The target was rhamnose mutarotase from saccharomyceta.

Target sequence: MPIDLHPGKRICQVVKLKPEFYDEYVKVHAAVWPSVLELLSKYHIEDYSIFYLEQYNLLIATMKYLGDDYEADCAKMVEEDANLKWWKMTDEMQESLVAGSLGSADSKGWWLNVPEVFRHDH

Starting minibinder sequence: ETVIQRLFAESDEMTAEELEDLAGELFEESKTRPSPGAFLSMVRRVHEDTIAAGDTERAAIFAEALEEVEEVAQ

Predicted structure:
């Protein structure tokens, strides 16, 4: 049976970066904590990238989720101490596009989900 | 690991001596930052958390560090 070379749920999310925090944001992402990277793997997140569109102060994250229940895994991720410490730092640098959100651990979300409108899997 | 990363990852577990050393590093780092205000706001966030936790010793260390950094940012 051939292995699916493009498995998983593809996710795209956006948040605003406060422009005065650009240098800090890049600097902290040059050496992300091993504990945070381990949590990405624990919760089946792969191919995680963050792009920055300066004209709109927009951070764009893309990733694959290869787990069985995305909502259940998200609920567990917000209880992980390493995530909470990491997000408290990065939330200070960001402005959410999700109305009423208090931060990355808020059940409303923090990064705004962007629906996929096209995919080519070759 | 940056000084800001250590501030958010570890400061709540540091000894007072370790935290005073970190405060000195924050002060030296602030002198070279292109956005001192952004740097200050992150340090203030952790200071606020120490106050909310009732951690008076750590809060005092951060308060002194913030005062020094604010003087440099002037």
């Amino acid at each position: 049976m051939p292995i699916d070379l493009h498995p998983g749920k593809r996710i795209c999310q956006v948040v605003k970066l406060k422009p005065e925090f650009y240098d800090e944001y890049v600097k902290v992402h040059a050496a992300v904590w091993p504990s945070v990277l381990e949590l990405l793997s624990k919760y089946h997140i792969e191919d995680y990238s963050i792009f920055y569109l300066e004209q709109y102060n927009l951070l764009i994250a893309t990733m694959k989720y290869l787990g069985d229940d995305y909502e259940a895994d998200c609920a567990k991720m917000v209880e992980e101490d390493a995530n909470l410490k990491w997000w408290k730092m990065t939330d200070e640098m960001q402005e959410s596009l999700v109305a009423g959100s208090l931060g990355s651990a808020d059940s409303k979300g923090w990064w705004l989900n962007v629906p996929e409108v096209f995919r080519h899997d070759h | 690991e940056t000084v800001i990363q250590r501030l958010f990852a570890e400061s709540d577990e540091m000894t007072a001596e370790e935290l005073e050393d970190l405060a000195g590093e924050l002060f030296e780092e602030s002198k070279t930052r292109p956005s001192p205000g952004a740097f200050l706001s992150m340090v203030r966030r952790v200071h606020e958390d120490t106050i909310a936790a009732g951690d008076t010793e750590r809060a005092a260390i951060f308060a002194e560090a913030l005062e020094e950094v604010e003087e440099v940012a002037q």

Structures and changes in binding alike were predicted by computer, not measured in the laboratory.

The first step made the replacements Phe27Leu and Ala53Glu in the starting binder, which served as the reference until a variant surpassed it. Neither original residue, in helices 2 and 3 respectively, had a steady contact with the target. Given this pair, the binder was predicted to bind about as well as before, and the reference stood. The new side chains also made no lasting contact, which probably explained their neutrality.

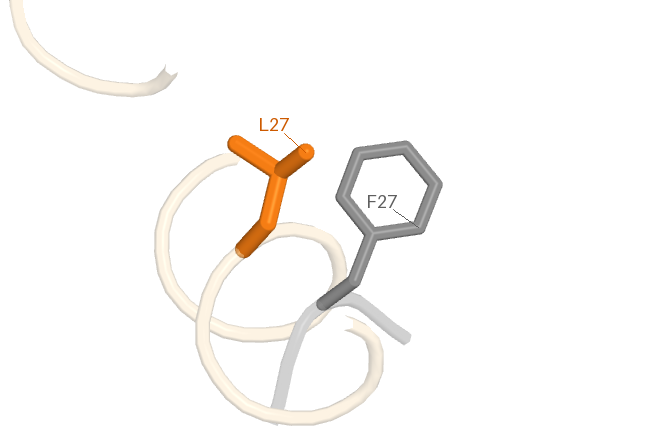
Phe27Leu, with the old side chain gray and the new one orange; target residues, blue in close-ups, are too distant to appear here. Only one of the repeated predictions is pictured each time, with dashes for its possible hydrogen bonds; some don't hold up in repeat predictions, and the text doesn't count them.

The second step combined Ala9Leu in helix 1 with Ala38Arg in helix 3. Ala9 had rested against target Trp33 and formed a backbone hydrogen bond with target Lys85, while Ala38 lay against target Glu20 and Phe21. With both applied, predicted binding was greatly reduced. The binder could not be placed reliably, perhaps because one or both sites lacked room for a larger side chain.

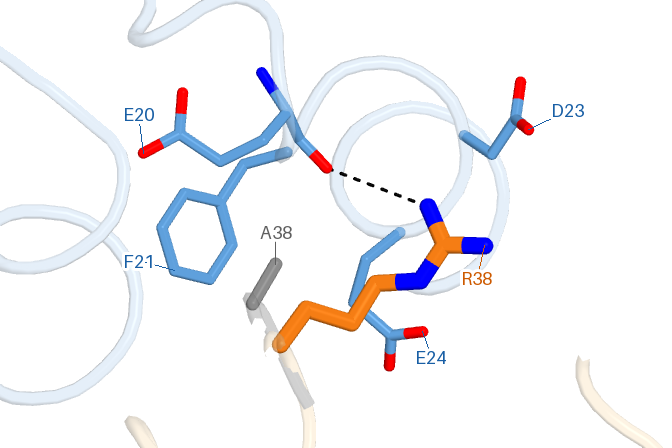
Ala38Arg beside target Glu20, Phe21, Asp23 and Glu24.

Next came Phe8Glu and Arg45Asn. Phe8, in helix 1, had leaned on target Lys88 and Met89, and Arg45, in helix 3, had formed a salt bridge with target Glu92. When these replacements were present, the binder's modelled hold loosened sharply. No dependable binding arrangement emerged. Exchanging a hydrophobic ring for a charge and removing an ion pair were both plausible causes.

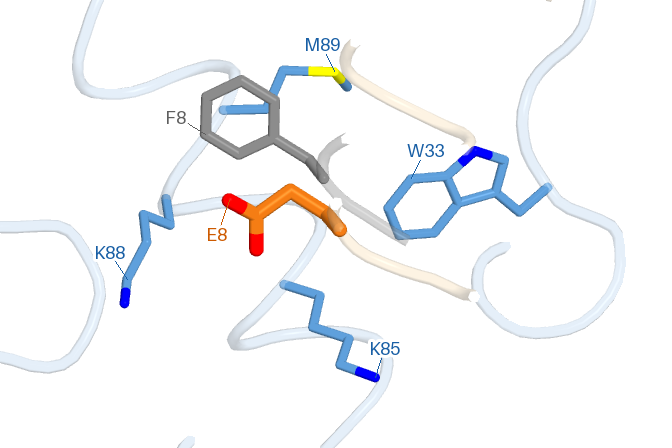
Phe8Glu overlaid on the reference pose, with target Trp33, Lys85, Lys88 and Met89.

The fourth step, Ala9Glu with Ala38Glu, put acids in place of the methyl groups that met target Trp33 and target Glu20 and Phe21, respectively. So altered, the binder was expected to bind far worse. Its position on the target was uncertain, but added bulk, or repulsion between binder Glu38 and target Glu20, could have been responsible.

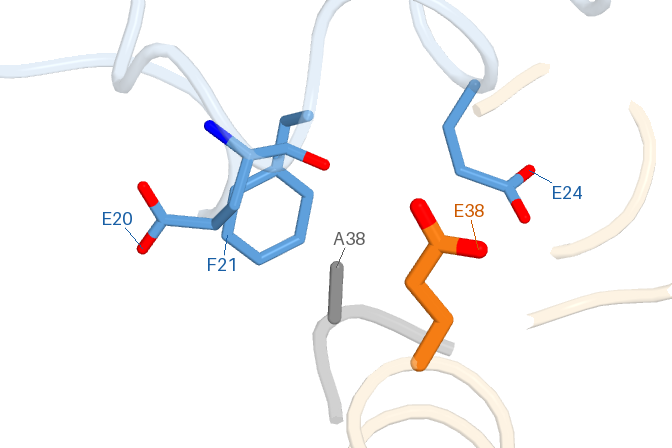
Ala38Glu superimposed on the reference pose, near target Glu20, Phe21 and Glu24.

The fifth step paired Pro34Gln with Ala38Phe. The loop proline had only grazed target Asp23, whereas the alanine sat against target Glu20 and Phe21. With these replacements, computed binding was reduced. Gln34 made no steady contact, and Phe38 met target Phe21 and Glu24 but no longer Glu20. The ring may have fitted poorly, although losing the proline could also have altered the loop.

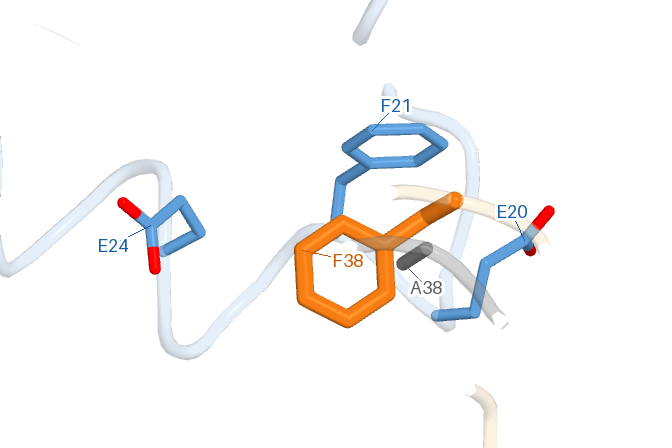
Ala38Phe with target Glu20, Phe21 and Glu24.

In the sixth step, Ala38Glu, facing target Glu20 and Phe21, was accompanied by Glu1Gln at the binder's amino terminus, where Glu1 had hydrogen-bonded to target Trp33. With the pair present, the predicted hold weakened greatly. No reliable complex was obtained. Since both variants containing Glu38 behaved this way, suspicion fell on that acid, though it was never tested alone.

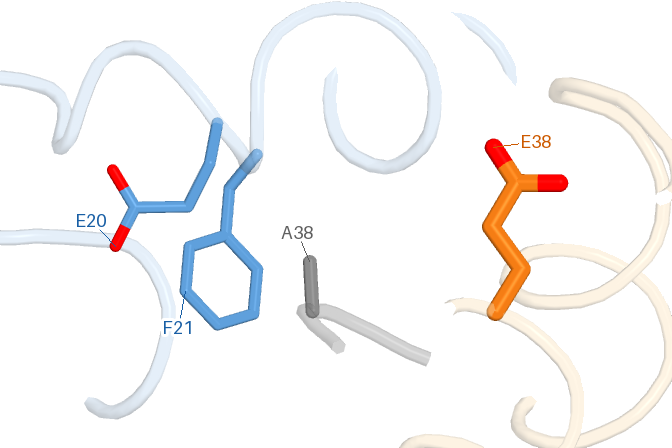
Ala38Glu laid over the reference pose, next to target Glu20 and Phe21.

The seventh step introduced Met42Leu and Phe62Leu. Met42, in helix 3, had contacted target Phe21, Met89 and Met93, while Phe62, in helix 4, had no steady partner on the target. Given the two leucines, the binder was predicted to bind better, and it became the reference. Leu42 kept target Phe21 and Met93 and exchanged Met89 for Glu24 and Glu92, and binder Arg33 settled against target Lys27. Branched leucine may have fitted this patch more snugly than flexible methionine, but Leu62, still outside the interface, might have contributed through the fold.

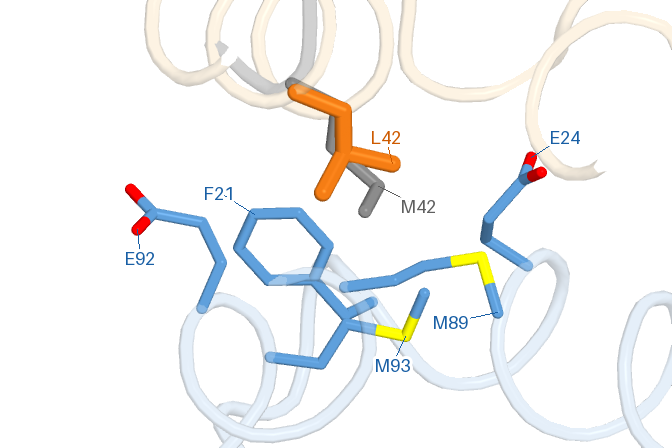
Met42Leu among target Phe21, Glu24, Met89, Glu92 and Met93.

Ile4His and Arg33Gln followed. Ile4, in helix 1, had touched target Glu24 and Met89, and the loop residue Arg33 had formed a salt bridge with target Glu24 while lying against the like-charged target Lys27. With both applied, modelled binding fell steeply. The binder had no well-defined placement, which could have reflected a polar ring at a hydrophobic contact, the missing salt bridge, or both.

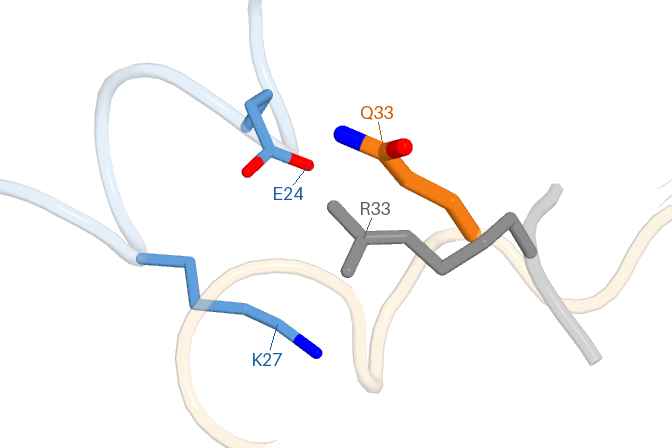
Arg33Gln overlaid on the reference pose, with target Glu24 and Lys27.

The ninth step joined Ala9Val, at the contact with target Trp33 and Lys85, to Arg33Asn, at the contact with target Glu24 and Lys27. In their presence, the computed hold loosened. Val9 reached target Trp33 and Trp86 but lost the backbone hydrogen bond, and Asn33 merely brushed target Glu24. Among other shifts, binder Gln5 stopped packing against target Val28 and Met89, suggesting that the larger valine had nudged helix 1.

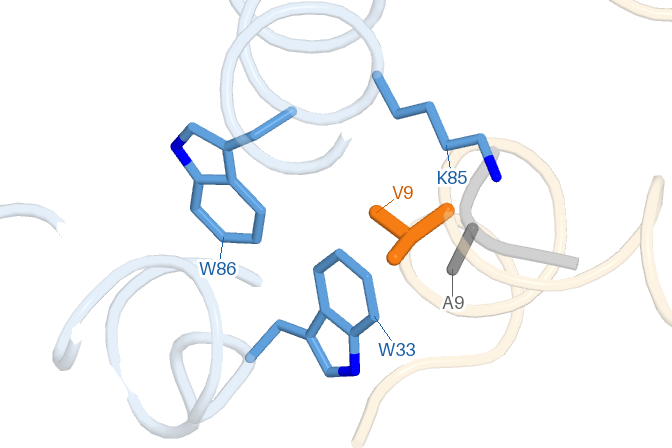
Ala9Val beside target Trp33, Lys85 and Trp86.

The tenth step made Phe8Leu alone, replacing a ring that in this reference touched target Trp33, Lys88 and Met89. Given leucine there, the binder was expected to bind far worse. It could not be positioned with confidence. Hydrophobicity alone was apparently insufficient, and the site seemed to require the reach and flat face of phenylalanine.

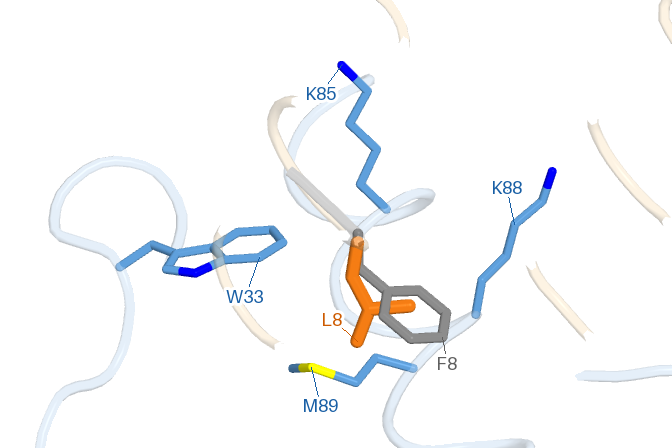
Phe8Leu superimposed on the reference pose, among target Trp33, Lys85, Lys88 and Met89.

Ala16Leu then changed a helix 2 residue with no steady target contact. With it applied, predicted binding was enhanced, and it joined Leu42 and Leu62 in the reference. Leu16 did not engage the target either, so the contacts did not explain the gain. An effect on the binder's own packing was possible.

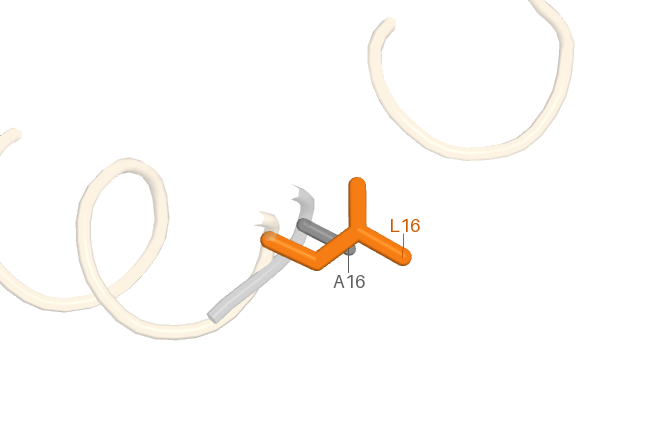
Ala16Leu, with no target residue near enough to be drawn.

The twelfth step combined Phe8Tyr and Arg45Glu, whose original side chains met target Trp33, Lys88 and Met89, and target Glu92, respectively. With both present, the modelled hold slackened. Tyr8 retained the ring's partners, while Glu45 lay against target Lys88 and close to target Glu92. Repulsion between the two acids was a likely cost, although a penalty from the tyrosine hydroxyl could not be excluded.

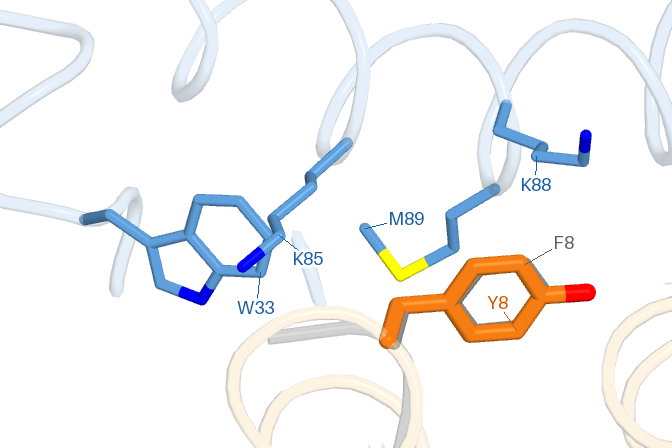
Phe8Tyr with target Trp33, Lys85, Lys88 and Met89.

Phe8Trp, made singly, enlarged the same ring between target Trp33, Lys88 and Met89. Given tryptophan, the binder was predicted to bind much worse. Trp8 kept target Lys88 and Met89 but lost Trp33, and binder Ile4 parted from target Met89. Taken with the leucine result, this suggested a site selective for both size and shape.

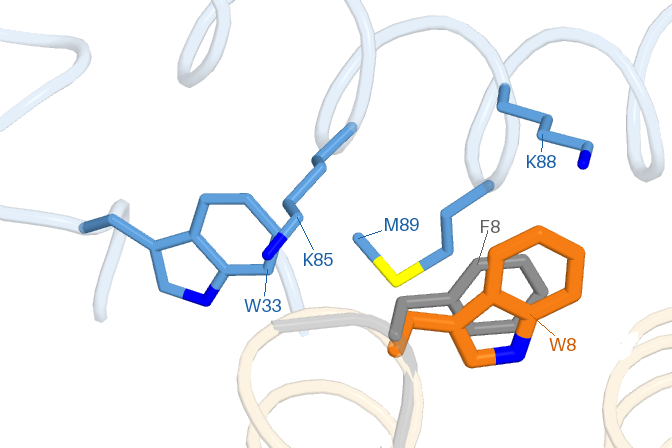
Phe8Trp with target Trp33, Lys85, Lys88 and Met89.

The fourteenth step brought Ala38Gly and Arg45Lys to helix 3, where the alanine had met target Glu20 and Phe21 and the arginine target Glu92. With these applied, computed binding declined. Gly38 scarcely reached the alanine's partners, whereas Lys45 still touched target Glu92. Glycine may have left a gap or weakened the helix, but its effect was not separated from that of lysine.

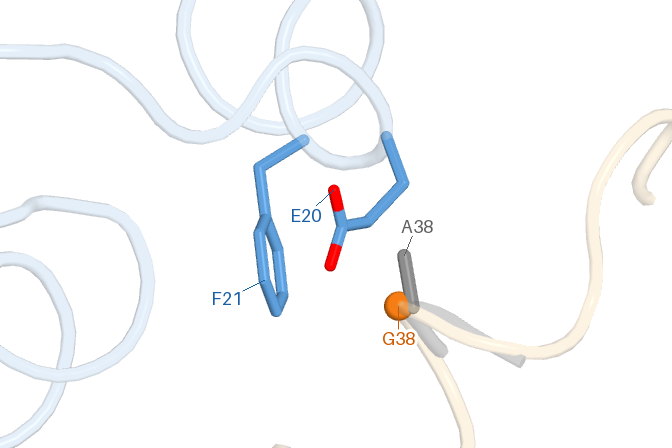
Ala38Gly opposite target Glu20 and Phe21.

Arg33Gln and Pro34Lys next altered neighbouring loop residues. Arg33 had paired with target Glu24 while pressing against target Lys27, and Pro34 had lightly touched target Asp23. With both present, the predicted hold tightened, and the pair was carried into the reference. Gln33 only skimmed the arginine's partners, Lys34 formed a salt bridge with target Asp23, and binder Ser35 gained a hydrogen bond to the backbone of target Glu20. Moving the positive charge plausibly provided an ion pair without the repulsion from target Lys27. The result also pointed to Ile4His as the likelier liability in the eighth step.

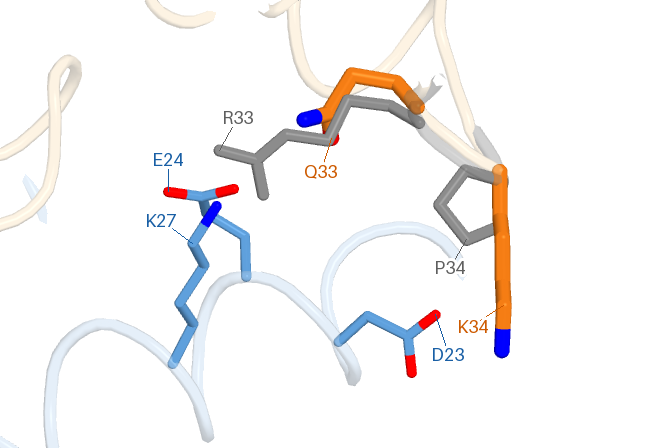
Arg33Gln and Pro34Lys beside target Asp23, Glu24 and Lys27.

The sixteenth step, Ser35Ala, changed the loop serine that touched target Glu20 and bonded to its backbone. Given alanine, the binder was expected to bind much as before, and the reference kept serine. Ala35 preserved the packing without the hydrogen bond, so that bond appeared to contribute little.

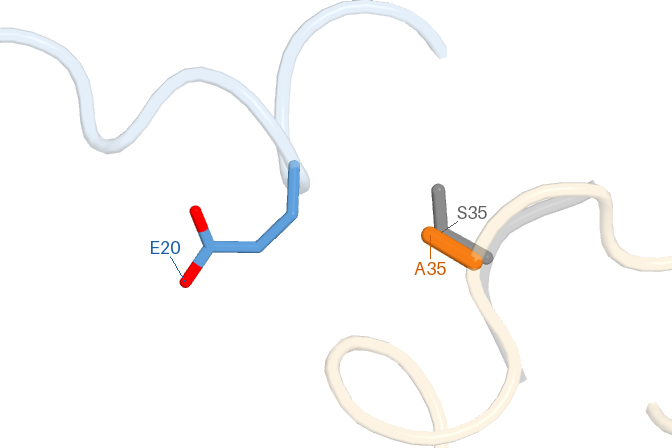
Ser35Ala next to target Glu20.

Gln5Ile replaced a helix 1 residue that had hydrogen-bonded to the backbone of target Val28 and Ala31 while nestling against target Val28, Trp33 and Met89. With it applied, modelled binding was greatly reduced. Ile5 kept that packing and extended it to target Ala31 and Trp86, but the hydrogen bonds disappeared, and binder Glu1 and Phe8 both lost target Trp33. Extra hydrophobic contact seemingly could not substitute for an amide that satisfied the target's backbone and positioned the helix.

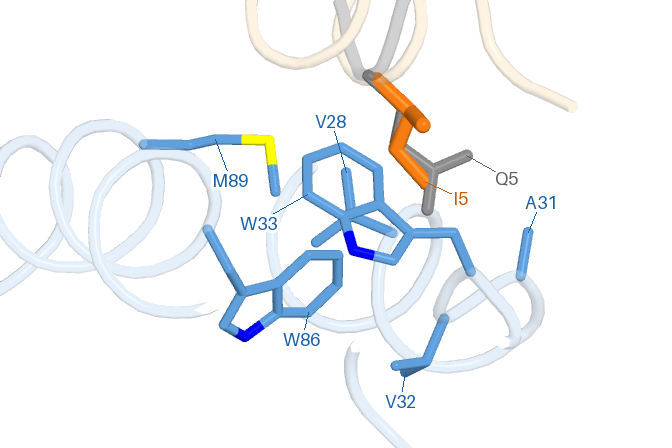
Gln5Ile among target Val28, Ala31, Val32, Trp33, Trp86 and Met89.

The eighteenth step made Ser41Phe in helix 3, where serine had only marginal contact with target Phe21 and Glu92. With the ring present, the computed hold loosened severely. Phe41 lay against both residues, but binder Leu42 lost target Glu24 and Glu92, and binder Phe8 lost target Trp33. The added bulk probably wedged apart established contacts.

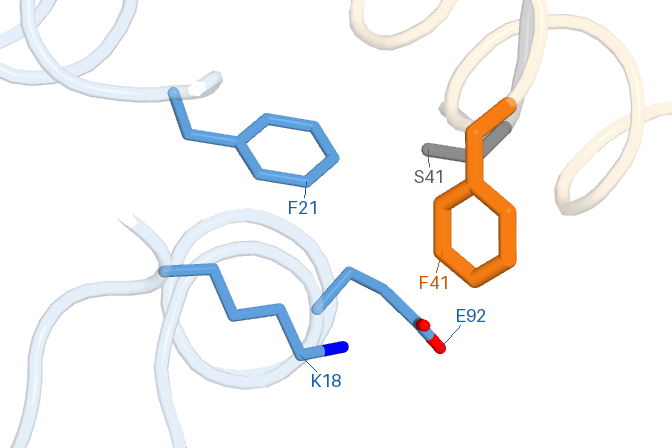
Ser41Phe near target Lys18, Phe21 and Glu92.

The best design overall was the reference from the fifteenth step, which carried Ala16Leu, Arg33Gln, Pro34Lys, Met42Leu and Phe62Leu. It was predicted to bind far better than the starting binder, and its interface was modelled with confidence.

Final sequence: ETVIQRLFAESDEMTLEELEDLAGELFEESKTQKSPGAFLSLVRRVHEDTIAAGDTERAAILAEALEEVEEVAQ

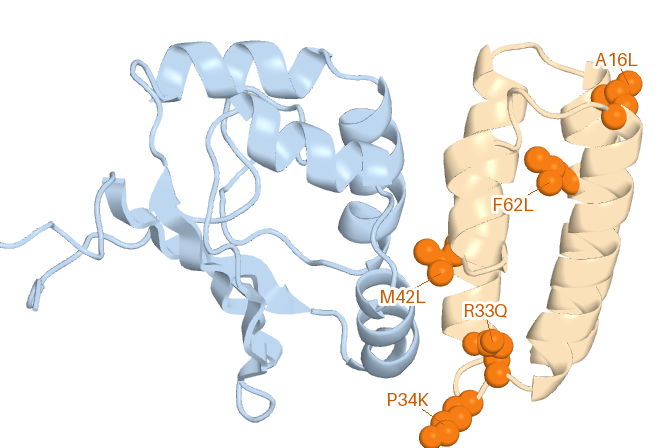
The whole final complex, with the target pale blue, the binder pale orange and the side chains that differ from the start as orange spheres.

Taken together, the predictions favored a binder whose helices 1 and 3 fitted closely over target Phe21, Trp33, Met89 and Met93. The clearest preferences, each supported by single replacements, were glutamine at binder position 5 to bond with the target's backbone, phenylalanine at 8, and a small residue at 41. Paired replacements suggested a hydrophobic side chain at 4, alanine at 9 and 38, and leucine at 42. Around this centre, the favored design matched charges, setting binder Lys34 and Arg45 against target Asp23 and Glu92, and the unvaried binder Asp12, Glu29 and Asp49 against target Lys85, Lys27 and Lys88. It had neutral glutamine at 33, accepted serine or alanine at 35, and benefited from leucine at 16, outside the interface. The predictions argued against bulk or charge at 9 and 38, glycine at 38, an acid at 45, a smaller or larger side chain at 8, and hydrophobic contact gained at the expense of the hydrogen bonds of Gln5 or the fit of neighbouring residues.